# Shaping a minibinder against YtrA

An arginine sits on a helix in the middle of our site, its long side chain offering both a greasy stem and a charged tip. It belongs to YtrA, an HTH-type transcriptional repressor from Thermotogota, and facing it is a 63-residue minibinder. Every structure here is a model, and every effect on binding is predicted from those models rather than measured.

The target: MWLDIDMRSPVPIYDQIKRGVREEIIKGKLKEGDTLPSIREMASQIRVNPNTVARAYRELEMEGTIMARQGLGYIVVSDGEKVRDSMFDTLSEELKEPILRLKKSGISLDKLLEVIENIWKYQS

The starting binder: MEKPSEEQVKAAEEFARRDPEGLKRAYKIFKEELGVTLEEFLYMFFGDNEELRKEFKKLFENQ

Co-folded model of the target and the binder:
């Protein structure tokens, strides 16, 4: 199975596909110039609707991660450093709201750091 | 097909203006892989924005 999709996750499936492709680029398993599986191949391998894969590929193309090439399907046109930097910026911004909610509830910074450390050490 | 958000429509417009041949290549893949009509494809990219759909439909009006 090319990517791991969690049907029970609150994260939409198309977004999980995008994240999985970005992770393969960050890890160096997909390199600039590599071809992605076709929409139908990806859909079959991860057992999702082809329209969902198409949405994910469209969004990856709009952000400049992949590009349609005549006769080749979609190819990777970004690199792991650029993808990693973009991911950090996005996730850091997304962390603001839940952290501020915890602060307003009276949770200490030390308690929050303990939660973060446990997630970092014990969850993959 | 689910319609794109306003931000996704803006990104699609920027992409299509920068690389109209890229839009044509994407349509060929979507048609082959999904069987979508041109109208469905343009809706996937531009949603309810009729002006953009009409504008970029012109890229495909060769005989």
């Amino acid at each position: 199975m090319w990517l791991d999709i969690d049907m029970r996750s609150p994260v939409p499936i198309y977004d999980q596909i995008k994240r999985g492709v970005r992770e393969e680029i960050i890890k160096g398993k997909l390199k600039e110039g590599d071809t992605l599986p076709s929409i139908r191949e990806m859909a079959s391998q991860i057992r999702v609707n082809p329209n969902t894969v198409a949405r994910a590929y469209r969004e990856l193309e709009m952000e400049g991660t992949i590009m349609a090439r005549q006769g080749l399907g979609y190819i990777v046109v970004s690199d792991g450093e650029k993808v990693r930097d973009s991911m950090f910026d996005t996730l850091s911004e997304e962390l603001k709201e839940p952290i501020l909610r915890l602060k307003k509830s009276g949770i200490s910074l030390d308690k929050l750091l303990e939660v973060i450390e446990n997630i970092w050490k014990y969850q993959s | 097909m689910e319609k794109p958000s306003e931000e996704q429509v803006k990104a699609a417009e920027e992409f299509a203006r920068r690389d109209p041949e890229g839009l044509k290549r994407a349509y060929k893949i979507f048609k082959e892989e999904l069987g979508v009509t041109l109208e469905e494809f343009l809706y996937m990219f531009f949603g309810d924005n009729e002006e953009l759909r009409k504008e970029f439909k012109k890229l495909f009006e060769n005989q």

That arginine is the target's R58, and the binder's third helix lies against it. Helix 1 meets target E59, E61 and M62, while helix 2 reaches from the strand carrying target A68 across to I39 and R40. We compare each trial with the working design, the best one so far.

## F15→L/F30→V

We begin by shrinking two binder phenylalanines. F15, in helix 1, rests on target E61 and M62, and F30, in helix 2, on target I39 and A54. The variant is expected to be a much weaker binder. It has no reliable placement, perhaps because the smaller side chains leave gaps, though we cannot separate their effects.

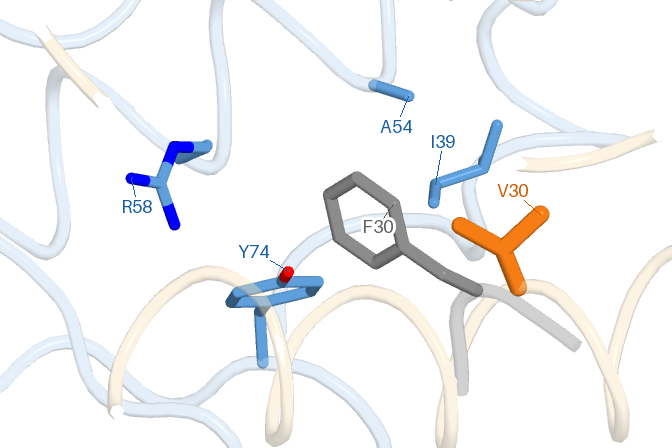
F30→V near target I39, A54 and R58, with the old side chain gray, the new one orange and target residues blue. In every panel, a dashed line is a polar contact in that particular model; the discussion ignores those that don't recur across predictions.

## A11→D/L34→D

Binder A11 grazes target M62, and binder L34 lies against target P50. Turning both into aspartate is predicted to be damaging. No convincing complex emerges, plausibly because each charge would have to shed water beside a nonpolar partner.

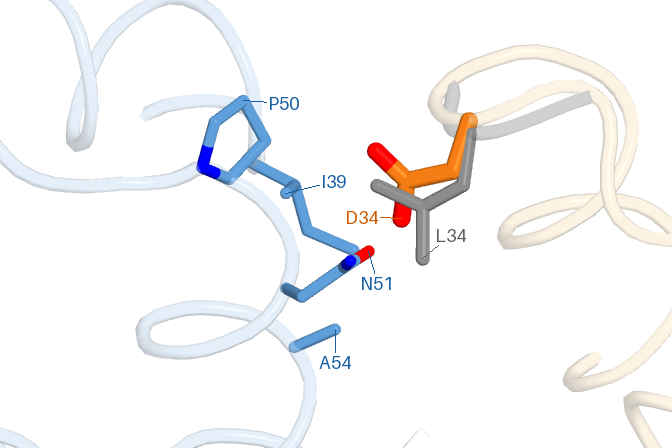
L34→D, overlaid on the earlier pose, near target I39, P50 and N51.

## A26→Y/E33→W

Now two aromatics enter helix 2. A26 lightly brushes target E61, A68 and Y74. E33 leans on target I39, hydrogen-bonds to the backbone of target R40 and forms a salt bridge with its side chain. The pair is predicted to be severely damaging. The binding position becomes uncertain, and either crowding at 26 or lost polar contacts at 33 could be responsible.

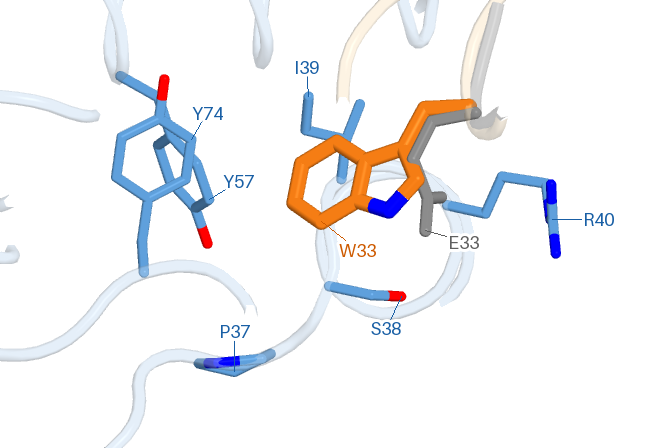
E33→W, overlaid on the earlier pose, near target I39, R40 and Y74.

## P4→I

P4, in a binder loop, only skims target R58. With isoleucine there, we expect a much weaker binder. The model cannot place it confidently, a result that so faint a contact does not explain.

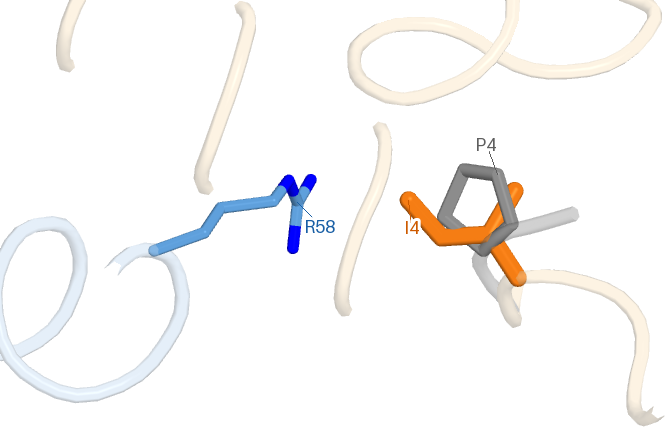
P4→I, overlaid on the earlier pose, beside target R58.

## M1→S/I29→L

Binder M1 just reaches target N51, while I29, in helix 2, nestles against target A68, G73 and Y74. These substitutions are predicted to be damaging. The backbone of S1 hydrogen-bonds to target R55, and L29 keeps the same partners, so the contacts offer no clear reason.

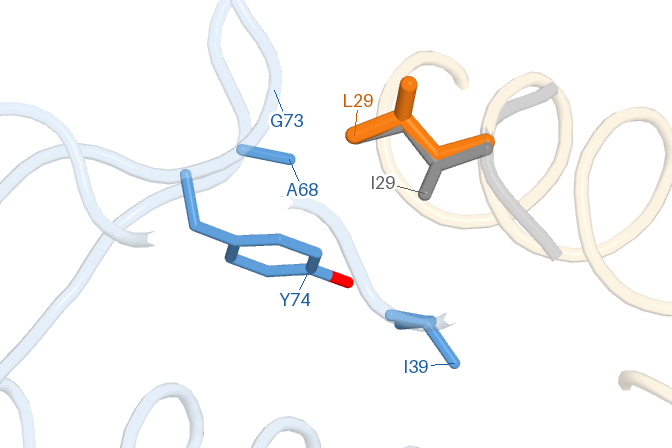
I29→L among target A68, G73 and Y74.

## I29→S

The same isoleucine, over the same patch, now becomes serine on its own. This is expected to be a far weaker binder. No dependable pose remains, which suggests that the patch needs more nonpolar cover than serine supplies.

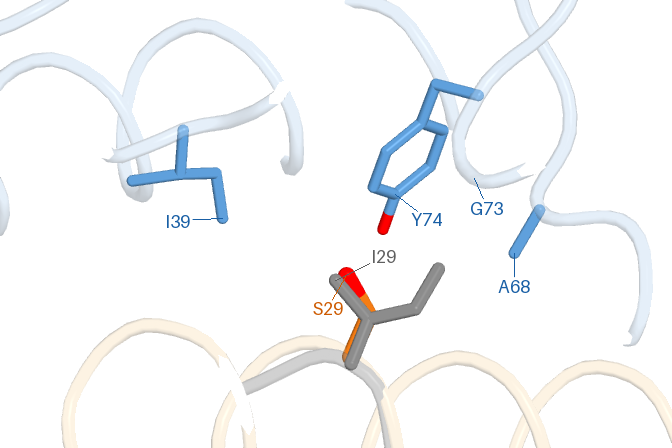
I29→S, overlaid on the earlier pose, near target A68, G73 and Y74.

## F30→H

We return to binder F30, against target I39 and A54, and try histidine. The substitution is predicted to be advantageous. H30 lies against target R58 and hydrogen-bonds to it. Elsewhere, binder A12 settles onto target M62, and binder M44 onto R58. Neutral histidine keeps a flat ring while adding a nitrogen that can accept a hydrogen bond, which probably suits the arginine. H30 joins the working design.

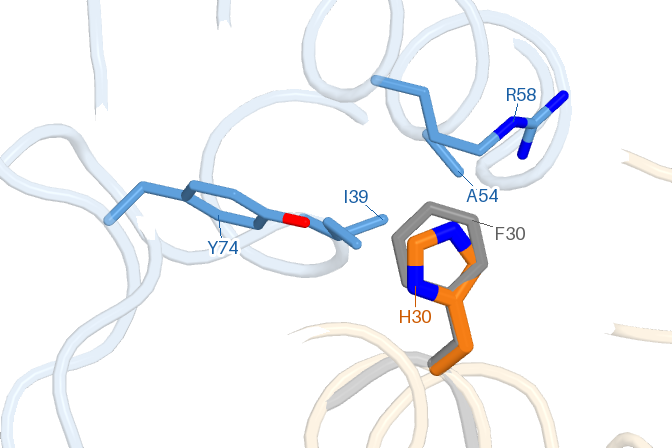
F30→H with target I39, A54, R58 and Y74.

## G22→A

G22, in binder helix 2, makes glancing contact with target E61. Adding a methyl group is predicted to be highly damaging. The complex loses its defined arrangement, perhaps because the helix passes too close to the target to fit a side chain comfortably.

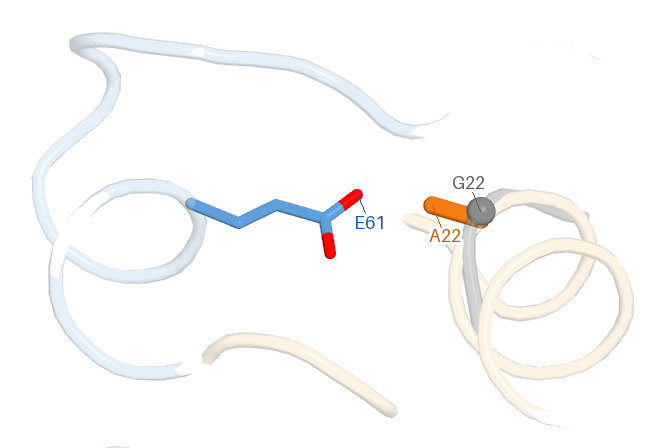
G22→A beside target E61.

## D19→Y

Binder D19 sits in a loop, scarcely meeting target M67. The tyrosine variant is expected to be a much weaker binder. It docks differently, with Y19 against the target's E32, V77, S78 and D79, and hydrogen-bonded to D79. These new contacts apparently fail to compensate for leaving the old arrangement.

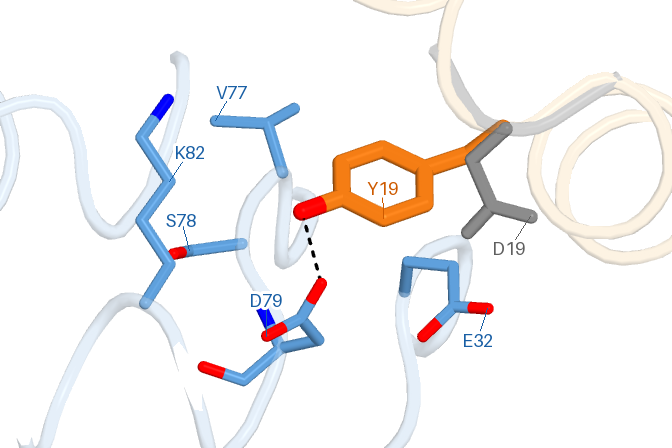
D19→Y, with the old binder overlaid on the new pose, near target E32, V77, S78 and D79.

## E33→W

Here tryptophan arrives alone, replacing the binder glutamate that rests on target I39 and hydrogen-bonds with target R40. It is predicted to be very damaging. The binder finds no settled position, probably because an indole cannot accept hydrogen bonds from the target backbone as a carboxylate does.

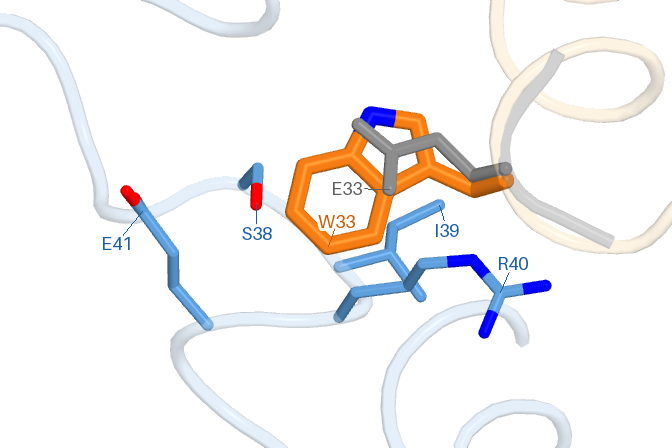
E33→W, overlaid on the earlier pose, near target S38, I39, R40 and E41.

## G22→A/M44→L

Binder G22 borders target E61, and M44, in helix 3, lies along target R58. With alanine and leucine in their places, we expect a far weaker binder. Its placement is uncertain. Since G22→A does this alone, we learn little about the leucine.

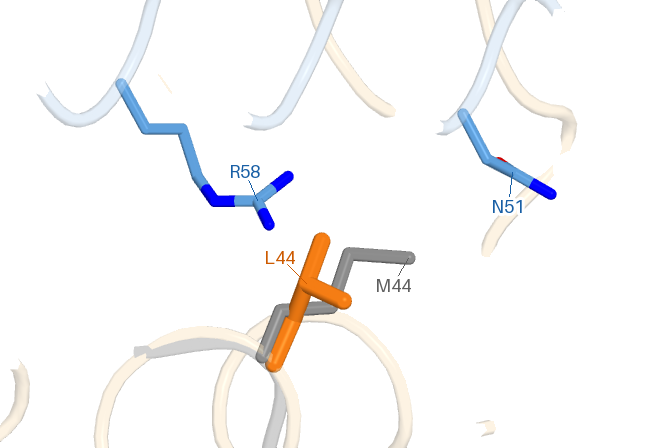
M44→L, overlaid on the earlier pose, near target N51 and R58.

## A26→S/M44→L

Leucine again replaces the methionine against target R58, while serine replaces binder A26, which brushes target E61, A68 and Y74. This variant is expected to be a stronger binder. S26 hydrogen-bonds to E61 and Y74, and L44 stays against R58. A small hydroxyl reaching nearby polar groups is an attractive explanation, but the serine is not tested alone. We carry both substitutions into the working design, alongside H30.

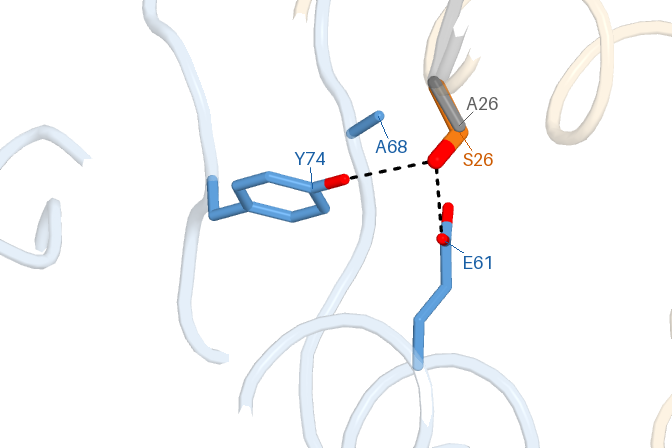
A26→S with target E61, A68 and Y74.

## E33→D

Binder E33 now hydrogen-bonds to the backbone of target I39 and R40, still leaning on I39. Aspartate keeps the charge on a chain one carbon shorter. That change is predicted to be severely damaging. No reliable complex appears, so reach seems to matter, and charge alone looks insufficient.

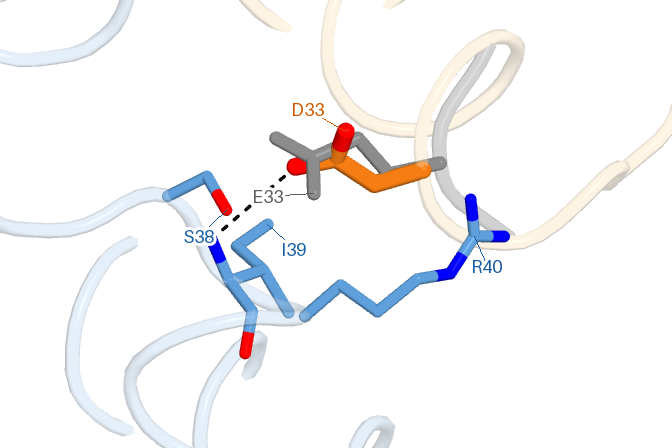
E33→D near target S38, I39 and R40.

## G22→A

With S26 and L44 present, we revisit binder G22, now lightly touching target E61 and A68. The alanine variant is expected to be a weaker binder, though the penalty is smaller than before. A22 keeps the same faint contacts, which leave the loss unexplained; tight space remains a possibility.

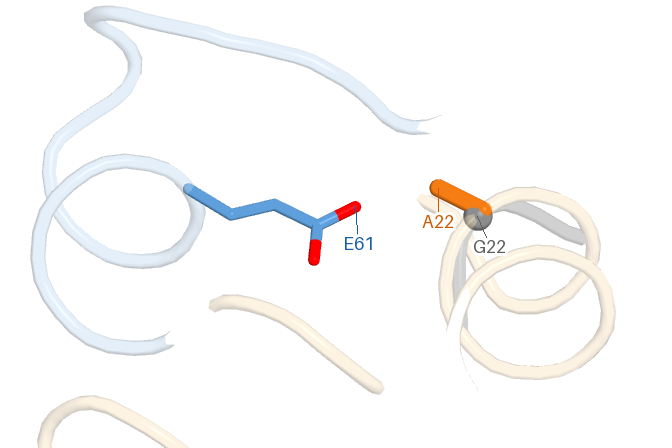
G22→A next to target E61.

## R25→Y/E32→Y

Both positions lie in binder helix 2. R25 stretches along target A68, R69 and Q70 and hydrogen-bonds to the A68 backbone, whereas binder E32 has no lasting partner. The pair is predicted to be tolerated, with essentially no change. Y25 covers the same residues without that hydrogen bond, and Y32 stays free. Binder R18 gains a hydrogen bond to the backbone of target E61, and binder D19 a salt bridge to target R69, but binder I29 leaves A68. Gains and losses may cancel, and the working design stays as it is.

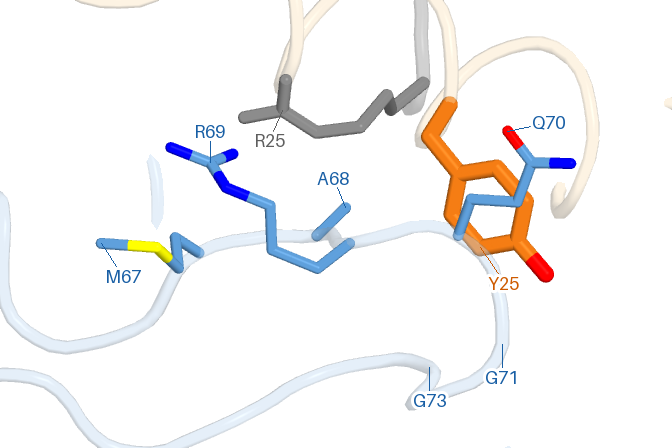
R25→Y along target A68, R69 and Q70.

## E2→M/F45→L

Binder E2, in a loop, forms a salt bridge with target R55, and F45, in helix 3, spans target R58 and M62. Replacing both is predicted to be highly damaging. M2 only skims R55, L45 keeps M62 but loses R58, and binder A11 slips off M62. The lost charge, the lost ring or both could account for this.

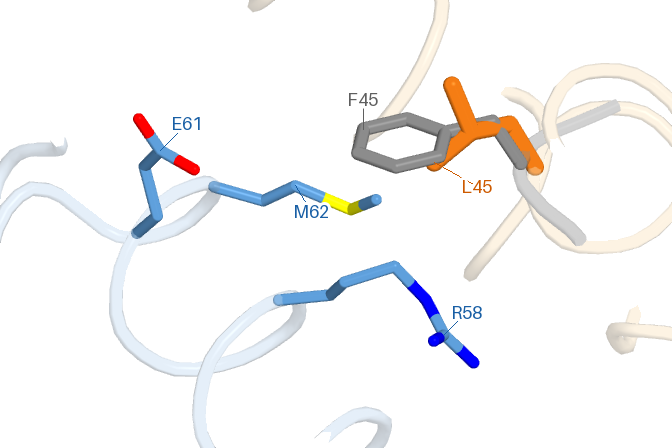
F45→L near target R58, E61 and M62.

## F30→H/A26→S/M44→L

These substitutions give our best design overall, which is expected to be a much stronger binder than the starting one.

Its sequence: MEKPSEEQVKAAEEFARRDPEGLKRSYKIHKEELGVTLEEFLYLFFGDNEELRKEFKKLFENQ

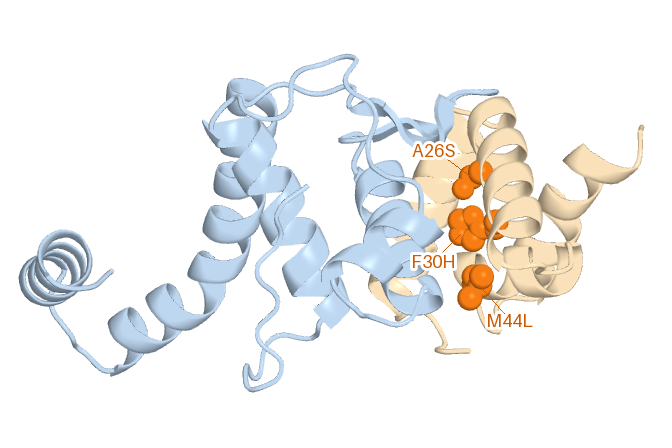
The whole final complex, with the target pale blue, the binder pale orange and the substituted side chains as orange spheres.

So what does YtrA want? The predictions favor well-placed polar groups along binder helix 2: serine at 26 for target E61 and Y74, histidine at 30 for target R58, and the full reach of glutamate at 33 for the backbone of target I39 and R40. They also favor isoleucine at 29, over target A68, G73 and Y74.

Around these, the preferred binder is nonpolar, with F15 and F45 on target M62, L44 and F45 on target R58, and L34 on target P50. Binder E2 adds a salt bridge to target R55. Support for these choices, as for S26, comes only from paired substitutions.

Finally, the predictions favor keeping binder P4, D19 and G22, and avoiding a small polar residue at 29, a shorter or bulkier one at 33, and acidic groups against the target's nonpolar patches.